# Side-chain substitutions in a minibinder against a tail fiber assembly protein

The starting design was a 68-residue minibinder, modelled with its first strand paired against a tail fiber assembly protein and its helix lying across the neighbouring surface.

Target sequence: MIFTNFKRYIPEDPELKELVEVENILFLRCDQGYDWYDLRSTEFNNDKMKVVFDDQNRIVFWNTDPTLLCPEDLSIAQVDFNIDTFEDIRNKVLDLETLTLKDKEYSREELMTQASAKIRSLQETAVALITPLQYAKDLEMATEDELAYLKNLQVYVVKLNRVPLQKDYPYTIDWPTLPTE

Starting binder: QDYTFYIFLVPLPGGDDVPFTVAIDKENNAEILAPYDPYNDYIPTKEEQKELVKGARKFAKIEKRRSQ

Modelled complex:
Amino acid sequence: MIFTNFKRYIPEDPELKELVEVENILFLRCDQGYDWYDLRSTEFNNDKMKVVFDDQNRIVFWNTDPTLLCPEDLSIAQVDFNIDTFEDIRNKVLDLETLTLKDKEYSREELMTQASAKIRSLQETAVALITPLQYAKDLEMATEDELAYLKNLQVYVVKLNRVPLQKDYPYTIDWPTLPTE
Amino acid sequence: QDYTFYIFLVPLPGGDDVPFTVAIDKENNAEILAPYDPYNDYIPTKEEQKELVKGARKFAKIEKRRSQ
Repeated sequence: MIFTNFKRYIPEDPELKELVEVENILFLRCDQGYDWYDLRSTEFNNDKMKVVFDDQNRIVFWNTDPTLLCPEDLSIAQVDFNIDTFEDIRNKVLDLETLTLKDKEYSREELMTQASAKIRSLQETAVALITPLQYAKDLEMATEDELAYLKNLQVYVVKLNRVPLQKDYPYTIDWPTLPTE
Repeated sequence: QDYTFYIFLVPLPGGDDVPFTVAIDKENNAEILAPYDPYNDYIPTKEEQKELVKGARKFAKIEKRRSQ
């Protein structure tokens, strides 16, 4: 069961309206027209997890006790899975048709941004290794093993630069492996 | 569960407000819980705490009367 988009409202009942005006009590009503205090006392099973989620279906709060949740500007669902820590929902969203977790879908642009950042990080690592080897080569102090390692690192950097040219980039990436000596 | 929870808004300078939860048990004992907003560590004053408890007890009394 799902209740969507809780918003602040003022009850029409004069006694409850006074609670808003005098005592600053927060009343919330969902799209389905139900009041939060009524829902949390009648519609949920305390043995089940409740998840509060945003308009991108990301879970932001969870508890088996719905009275510890405040779904203002958010939605709530009762689900059959459990959440112990944020790691259980990392990179997950709620599937509203099945009330289960599914992997977050990233756009092509988001995936390209992630891939570009990883390429840069790997290039920086490789350049840090290349720099002293290049000095050794330029000064004619490099051993045969150092020259071979330098060449392998240079090939690695060339492969990194060509990652965006791979057939299924950015959805499937064949990452080159950093050479070791 | 022996507690009923009510949510109250405490206004801040600048126009924002902070939701607080007040727990009321069957014996009308009250406890103020931390704010629900993770970006706000406002601590209500002693007077604000009294008003929160007063409002929660008032609402709890209304709900009890209406459930009869």

In the binder's first strand, Ile7 and Leu9 formed backbone hydrogen bonds with target Leu26 and Asn24, respectively. From the helix, binder Phe59 reached a hydrophobic patch made of target Leu19, Ile25, Phe27 and Tyr37, while binder Lys58, Arg65 and Arg66 met acidic side chains. Binder Tyr36, in a loop, rested against target Phe61, Leu69 and Cys70.

Every structure here, and every gain, loss or lack of effect, was estimated by computation rather than measured.

## Round 1: p.Ile62Pro

With p.Ile62Pro in the helix, the design ranked worse than the start. Binder Ile62 had rested on target Glu15 and Leu19, but the proline variant could not be placed reliably on the target, so its contacts were unknown. Proline lacks the backbone NH needed for helical hydrogen bonding and probably distorted this segment, besides removing the isoleucine's packing. The start remained the working design.

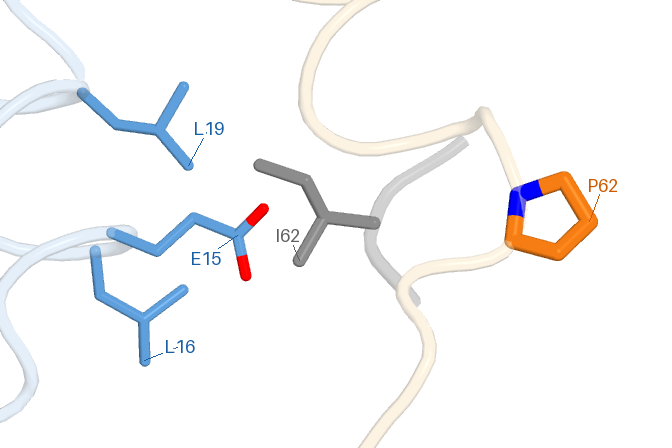
Close-up of p.Ile62Pro laid onto the earlier pose, with the old side chain gray, the new one orange, and target Glu15, Leu16 and Leu19 blue. Each close-up shows one of several predicted models, with close polar atoms joined by dashes; the text goes by what most predictions agree on, which may be fewer bonds.

## Round 2: p.Ile7Met

The first-strand substitution p.Ile7Met left the ranking about the same. Methionine kept the backbone bonds to target Leu26 and Tyr37 and the packing against Leu26 and Cys70, and added side-chain contact with target Leu28, Trp36 and Tyr37. Meanwhile, binder Tyr36 lost touch with target Leu69 and Cys70. The gains and losses may have cancelled, and Ile7 stayed.

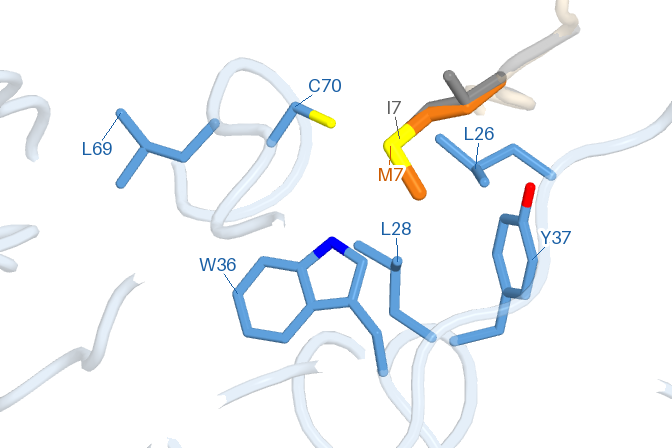
The p.Ile7Met site with target Leu26, Leu28, Trp36, Tyr37, Leu69 and Cys70.

## Round 3: p.Thr21Phe

On the second strand, p.Thr21Phe was predicted to boost binding. Threonine had made no consistent contact, whereas phenylalanine lay against target Leu68, Leu69 and Cys70. The larger ring presumably bridged the gap to this hydrophobic loop and shielded it from water. This variant became the working design.

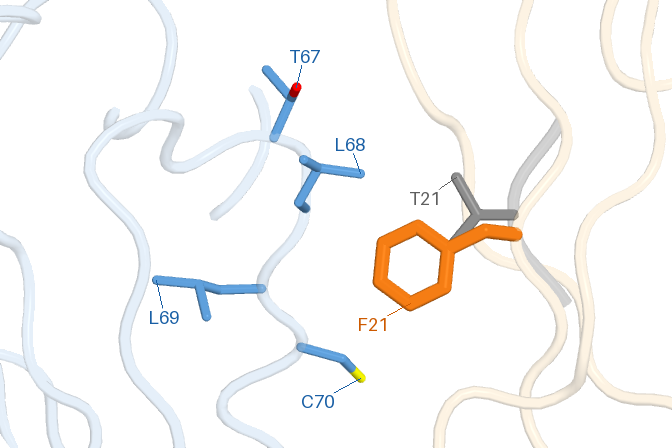
The p.Thr21Phe substitution beside target Thr67, Leu68, Leu69 and Cys70.

## Round 4: p.Phe59Leu

The helix variant p.Phe59Leu was inferior to the working design by the score. Leucine still reached target Leu19, Ile25 and Tyr37, but no longer Phe27. Binder Phe21 also lost target Cys70, and binder Lys58 lost its salt bridge to target Glu18. The patch seemed to need the ring's bulk as well as its hydrophobicity, so Phe59 was retained.

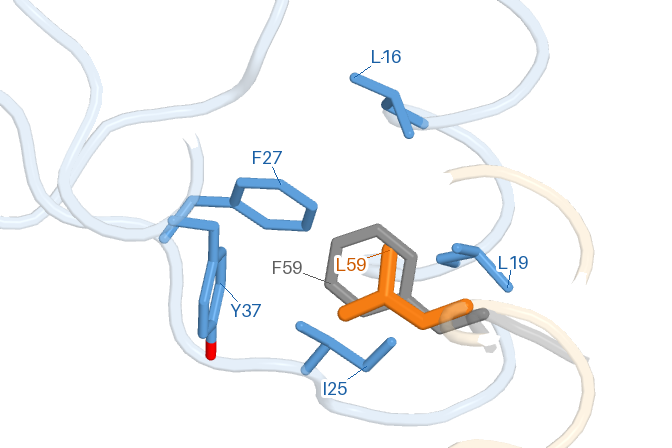
The p.Phe59Leu site among target Leu16, Leu19, Ile25, Phe27 and Tyr37.

## Round 5: p.Arg65Ala

Near the end of the helix, p.Arg65Ala had little effect on predicted binding. The arginine's salt bridge to target Glu15 disappeared, and alanine made no lasting contact in its place. Binder Arg66 also paired with that glutamate, which may have made the bridge redundant. The substitution was not carried forward.

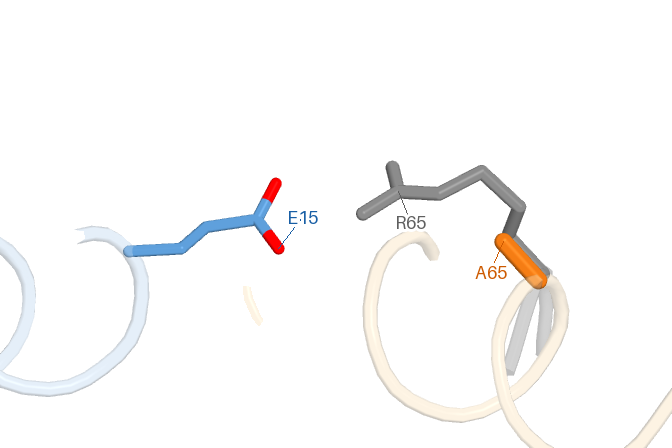
A view of p.Arg65Ala with target Glu15.

## Round 6: p.Asp17Ser

The design carrying p.Asp17Ser on the second strand ranked about level with the working design. Aspartate had formed a salt bridge with target Arg8, while serine found no regular partner. Surface charge pairs often barely repay the cost of displacing water, which could explain the indifference. Asp17 stayed.

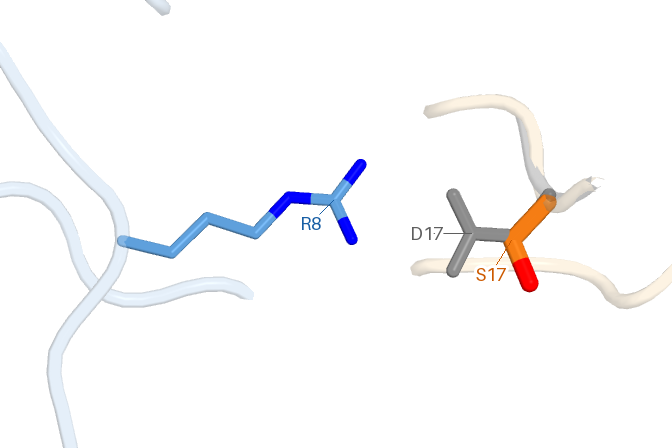
The p.Asp17Ser substitution alongside target Arg8.

## Round 7: p.Ile62Arg

In the helix, p.Ile62Arg was predicted to diminish binding. Arginine formed salt bridges with target Asp13 and Glu15 and lay against Glu15 and Leu16, but gave up the isoleucine's contact with target Leu19. Binder Arg66 lost its own bridges to the same two acids. The new charge apparently just took over a neighbour's partners at the expense of hydrophobic packing, and Ile62 was kept.

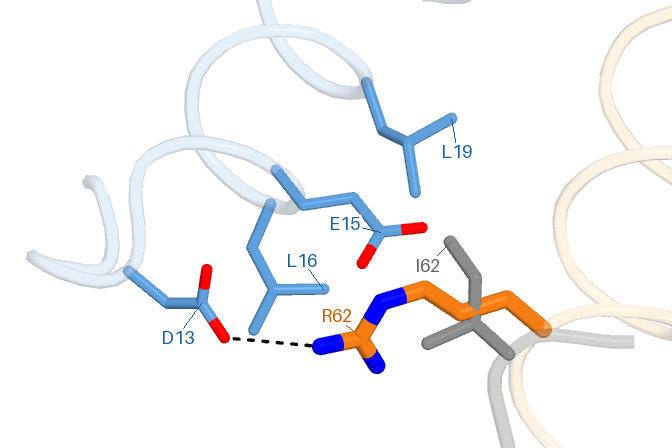
The p.Ile62Arg site with target Asp13, Glu15, Leu16 and Leu19.

## Round 8: p.Phe21Lys

Introducing p.Phe21Lys on the second strand made the design rank worse. Where the ring had covered target Leu68, Leu69 and Cys70, lysine only grazed Leu68. Binder Tyr36 lost target Leu69, although binder Thr4 picked up target Thr67. Together with the threonine comparison, this suggested that the loop preferred a broad nonpolar partner to either a small polar or a long charged one. Phe21 remained.

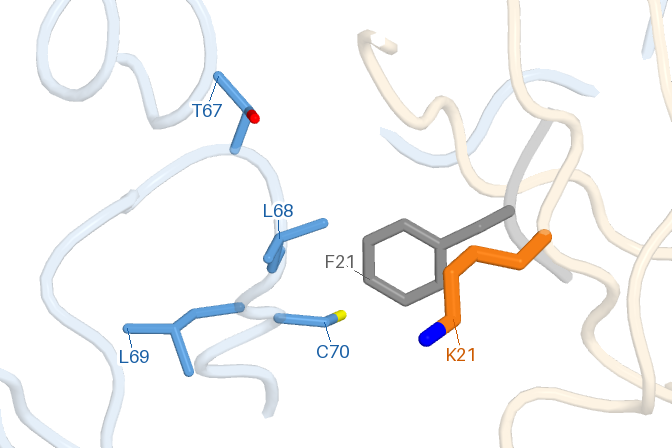
A view of p.Phe21Lys with target Thr67, Leu68, Leu69 and Cys70.

## Round 9: p.Phe8Asp

By the score, the first-strand variant p.Phe8Asp was far inferior. Phenylalanine had leaned on target Glu23 and Ile25, and with aspartate no dependable arrangement of the complex emerged. Aspartate is a poor strand former, and here it would plausibly have put a negative charge beside both an acid and a hydrophobic side chain. The working design was unchanged.

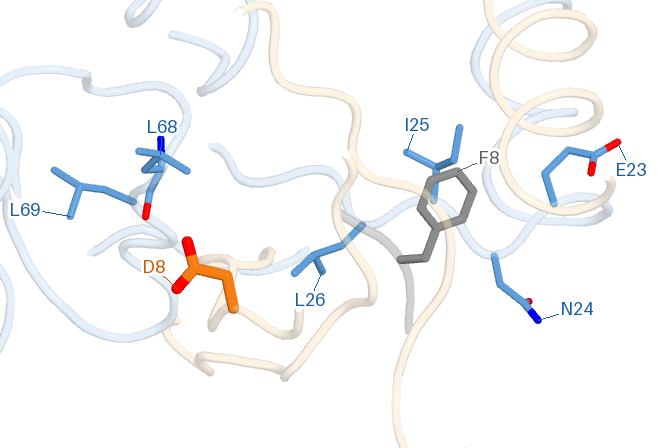
The p.Phe8Asp variant laid onto the earlier pose, with target Glu23, Asn24, Ile25, Leu26, Leu68 and Leu69.

## Round 10: p.Phe8Val

At the same position, p.Phe8Val ranked far better than the working design. Valine kept the contact with target Ile25 and exchanged target Glu23 for Asn24, a modest shift for so large an effect. Its compact, beta-branched shape may have steadied the pairing strand and fitted more easily than a ring, without aspartate's charge. Val8 joined Phe21 in the working design.

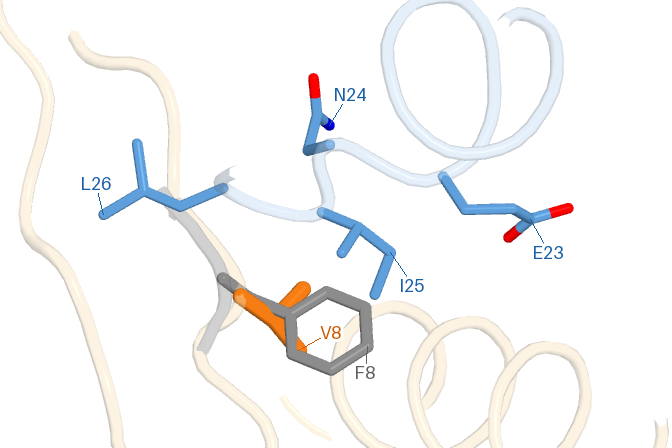
The p.Phe8Val substitution beside target Glu23, Asn24, Ile25 and Leu26.

## Round 11: p.Gly55Pro

Predicted binding diminished with p.Gly55Pro in the helix. Glycine had only skimmed target Leu19, Glu23 and Ile25. Proline pressed against the latter two, while binder Val8 lost its contact with target Ile25. The ring probably crowded the space between helix, strand and target, and may also have strained the helix. Gly55 was retained.

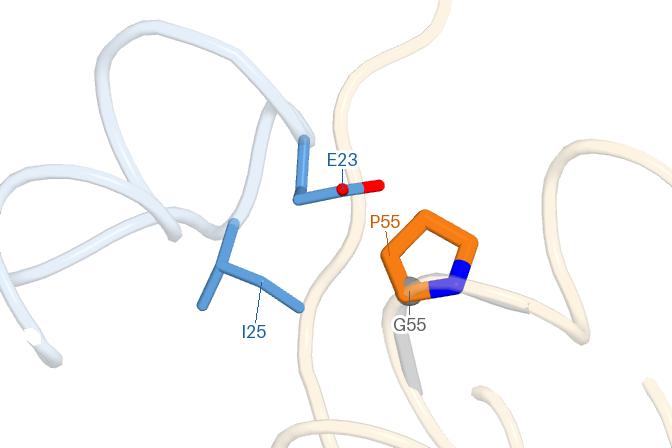
The p.Gly55Pro site with target Glu23 and Ile25.

## Round 12: p.Pro11Gln

The first-strand substitution p.Pro11Gln was roughly neutral by the score. Proline had sat against target Asn24, which glutamine merely brushed. That contact appeared to contribute little, and the working design kept Pro11.

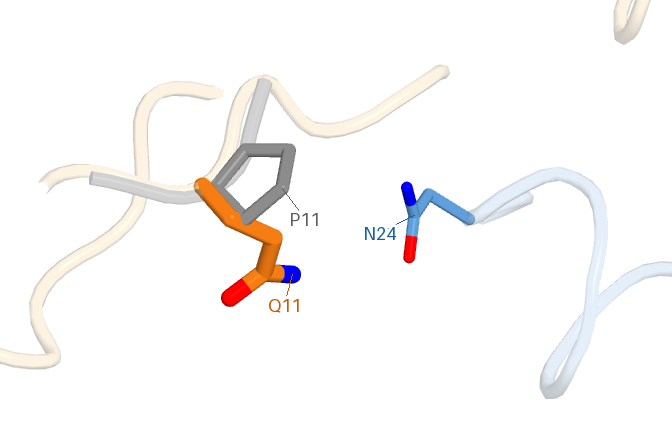
A view of p.Pro11Gln with target Asn24.

## Round 13: p.Lys54Asp

Reversing a helix charge with p.Lys54Asp left the ranking essentially unchanged. Both side chains made only glancing contact with target Glu23, perhaps too little for attraction or repulsion to matter. Lys54 stayed.

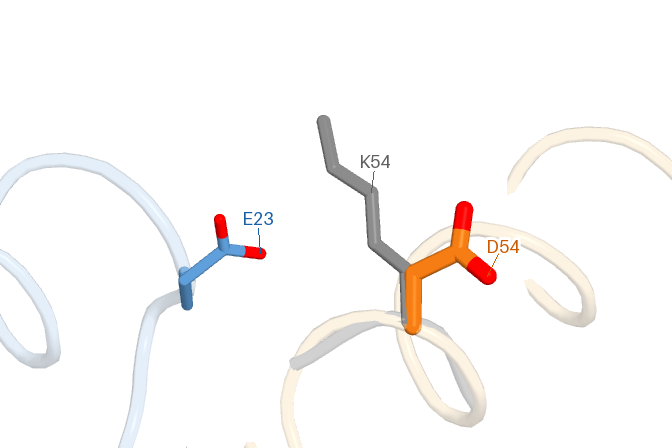
The p.Lys54Asp substitution near target Glu23.

## Round 14: p.Phe5Ile

With p.Phe5Ile in the first strand, the design was superior by the score. Like phenylalanine, isoleucine made a backbone hydrogen bond to target Arg40 and lay against target Thr67 and Leu68, so the local contacts did not explain the gain. Elsewhere, binder Pro38 came to rest on target Phe61. That contact, or isoleucine's preference for strands, might have contributed. Ile5 entered the working design.

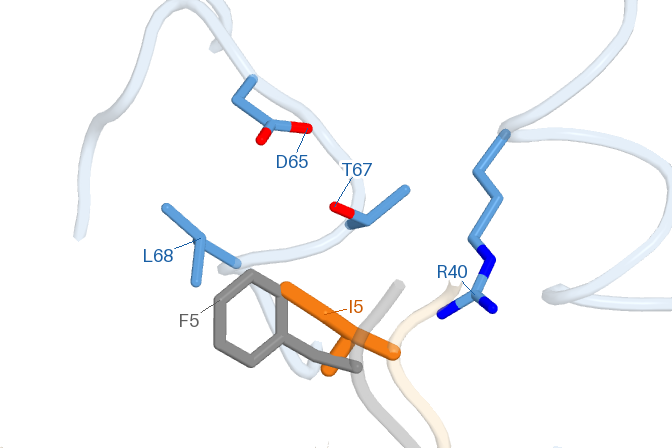
The p.Phe5Ile site with target Arg40, Asp65, Thr67 and Leu68.

## Round 15: p.Ser67Ala

At the tip of the helix, p.Ser67Ala made no appreciable difference to predicted binding. Neither serine nor alanine held a contact with the target, consistent with a position outside the interface. The substitution was not adopted.

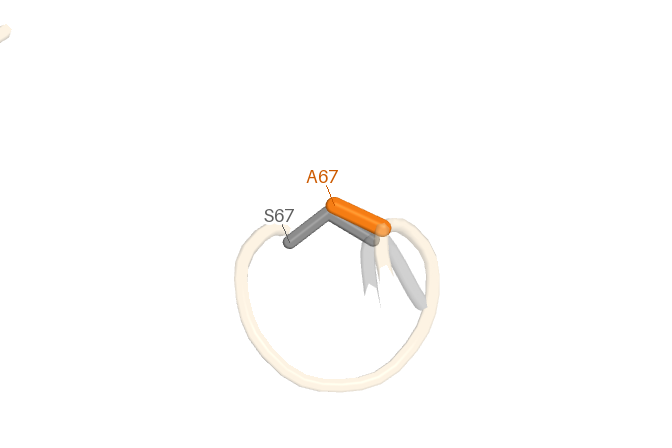
The p.Ser67Ala site, with no target residue close enough to be drawn.

## The resulting design

The best design overall combined p.Phe5Ile, p.Phe8Val and p.Thr21Phe. It ranked far better than the start, and its interface was predicted with confidence.

Final binder: QDYTIYIVLVPLPGGDDVPFFVAIDKENNAEILAPYDPYNDYIPTKEEQKELVKGARKFAKIEKRRSQ

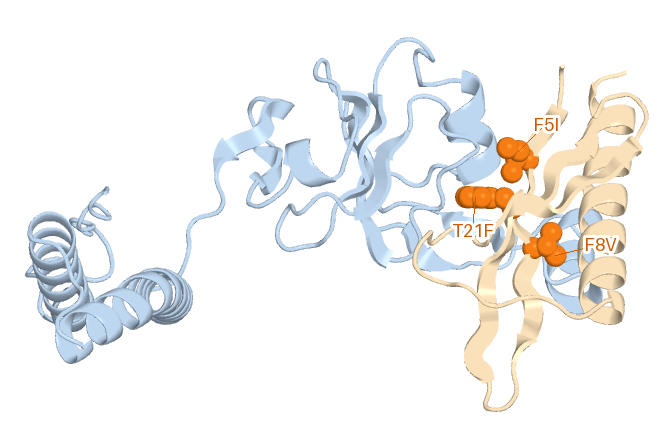
The whole final complex, with the target pale blue, the binder pale orange and the side chains that differ from the start as orange spheres.

## What this target wanted from a binder

The predictions favored a binder strand paired with the backbone of target Asn24 and Leu26, carrying beta-branched hydrophobic side chains: isoleucine at position 5 and, above all, valine at position 8, against target Ile25. Binder position 7 accepted either isoleucine or methionine.

Aromatic rings were preferred at binder position 21, over target Leu68 to Cys70, and at position 59, in the patch containing target Phe27. The binder helix also fared best with nonpolar isoleucine at 62, against target Leu19, and with glycine rather than proline at 55. Binder positions 11, 17, 54, 65 and 67 each tolerated the one substitution tried, even where it removed a salt bridge.

In the binder, the predictions argued against proline within the helix, a smaller leucine at 59, and charge at the hydrophobic contacts, whether aspartate at 8, lysine at 21 or arginine at 62.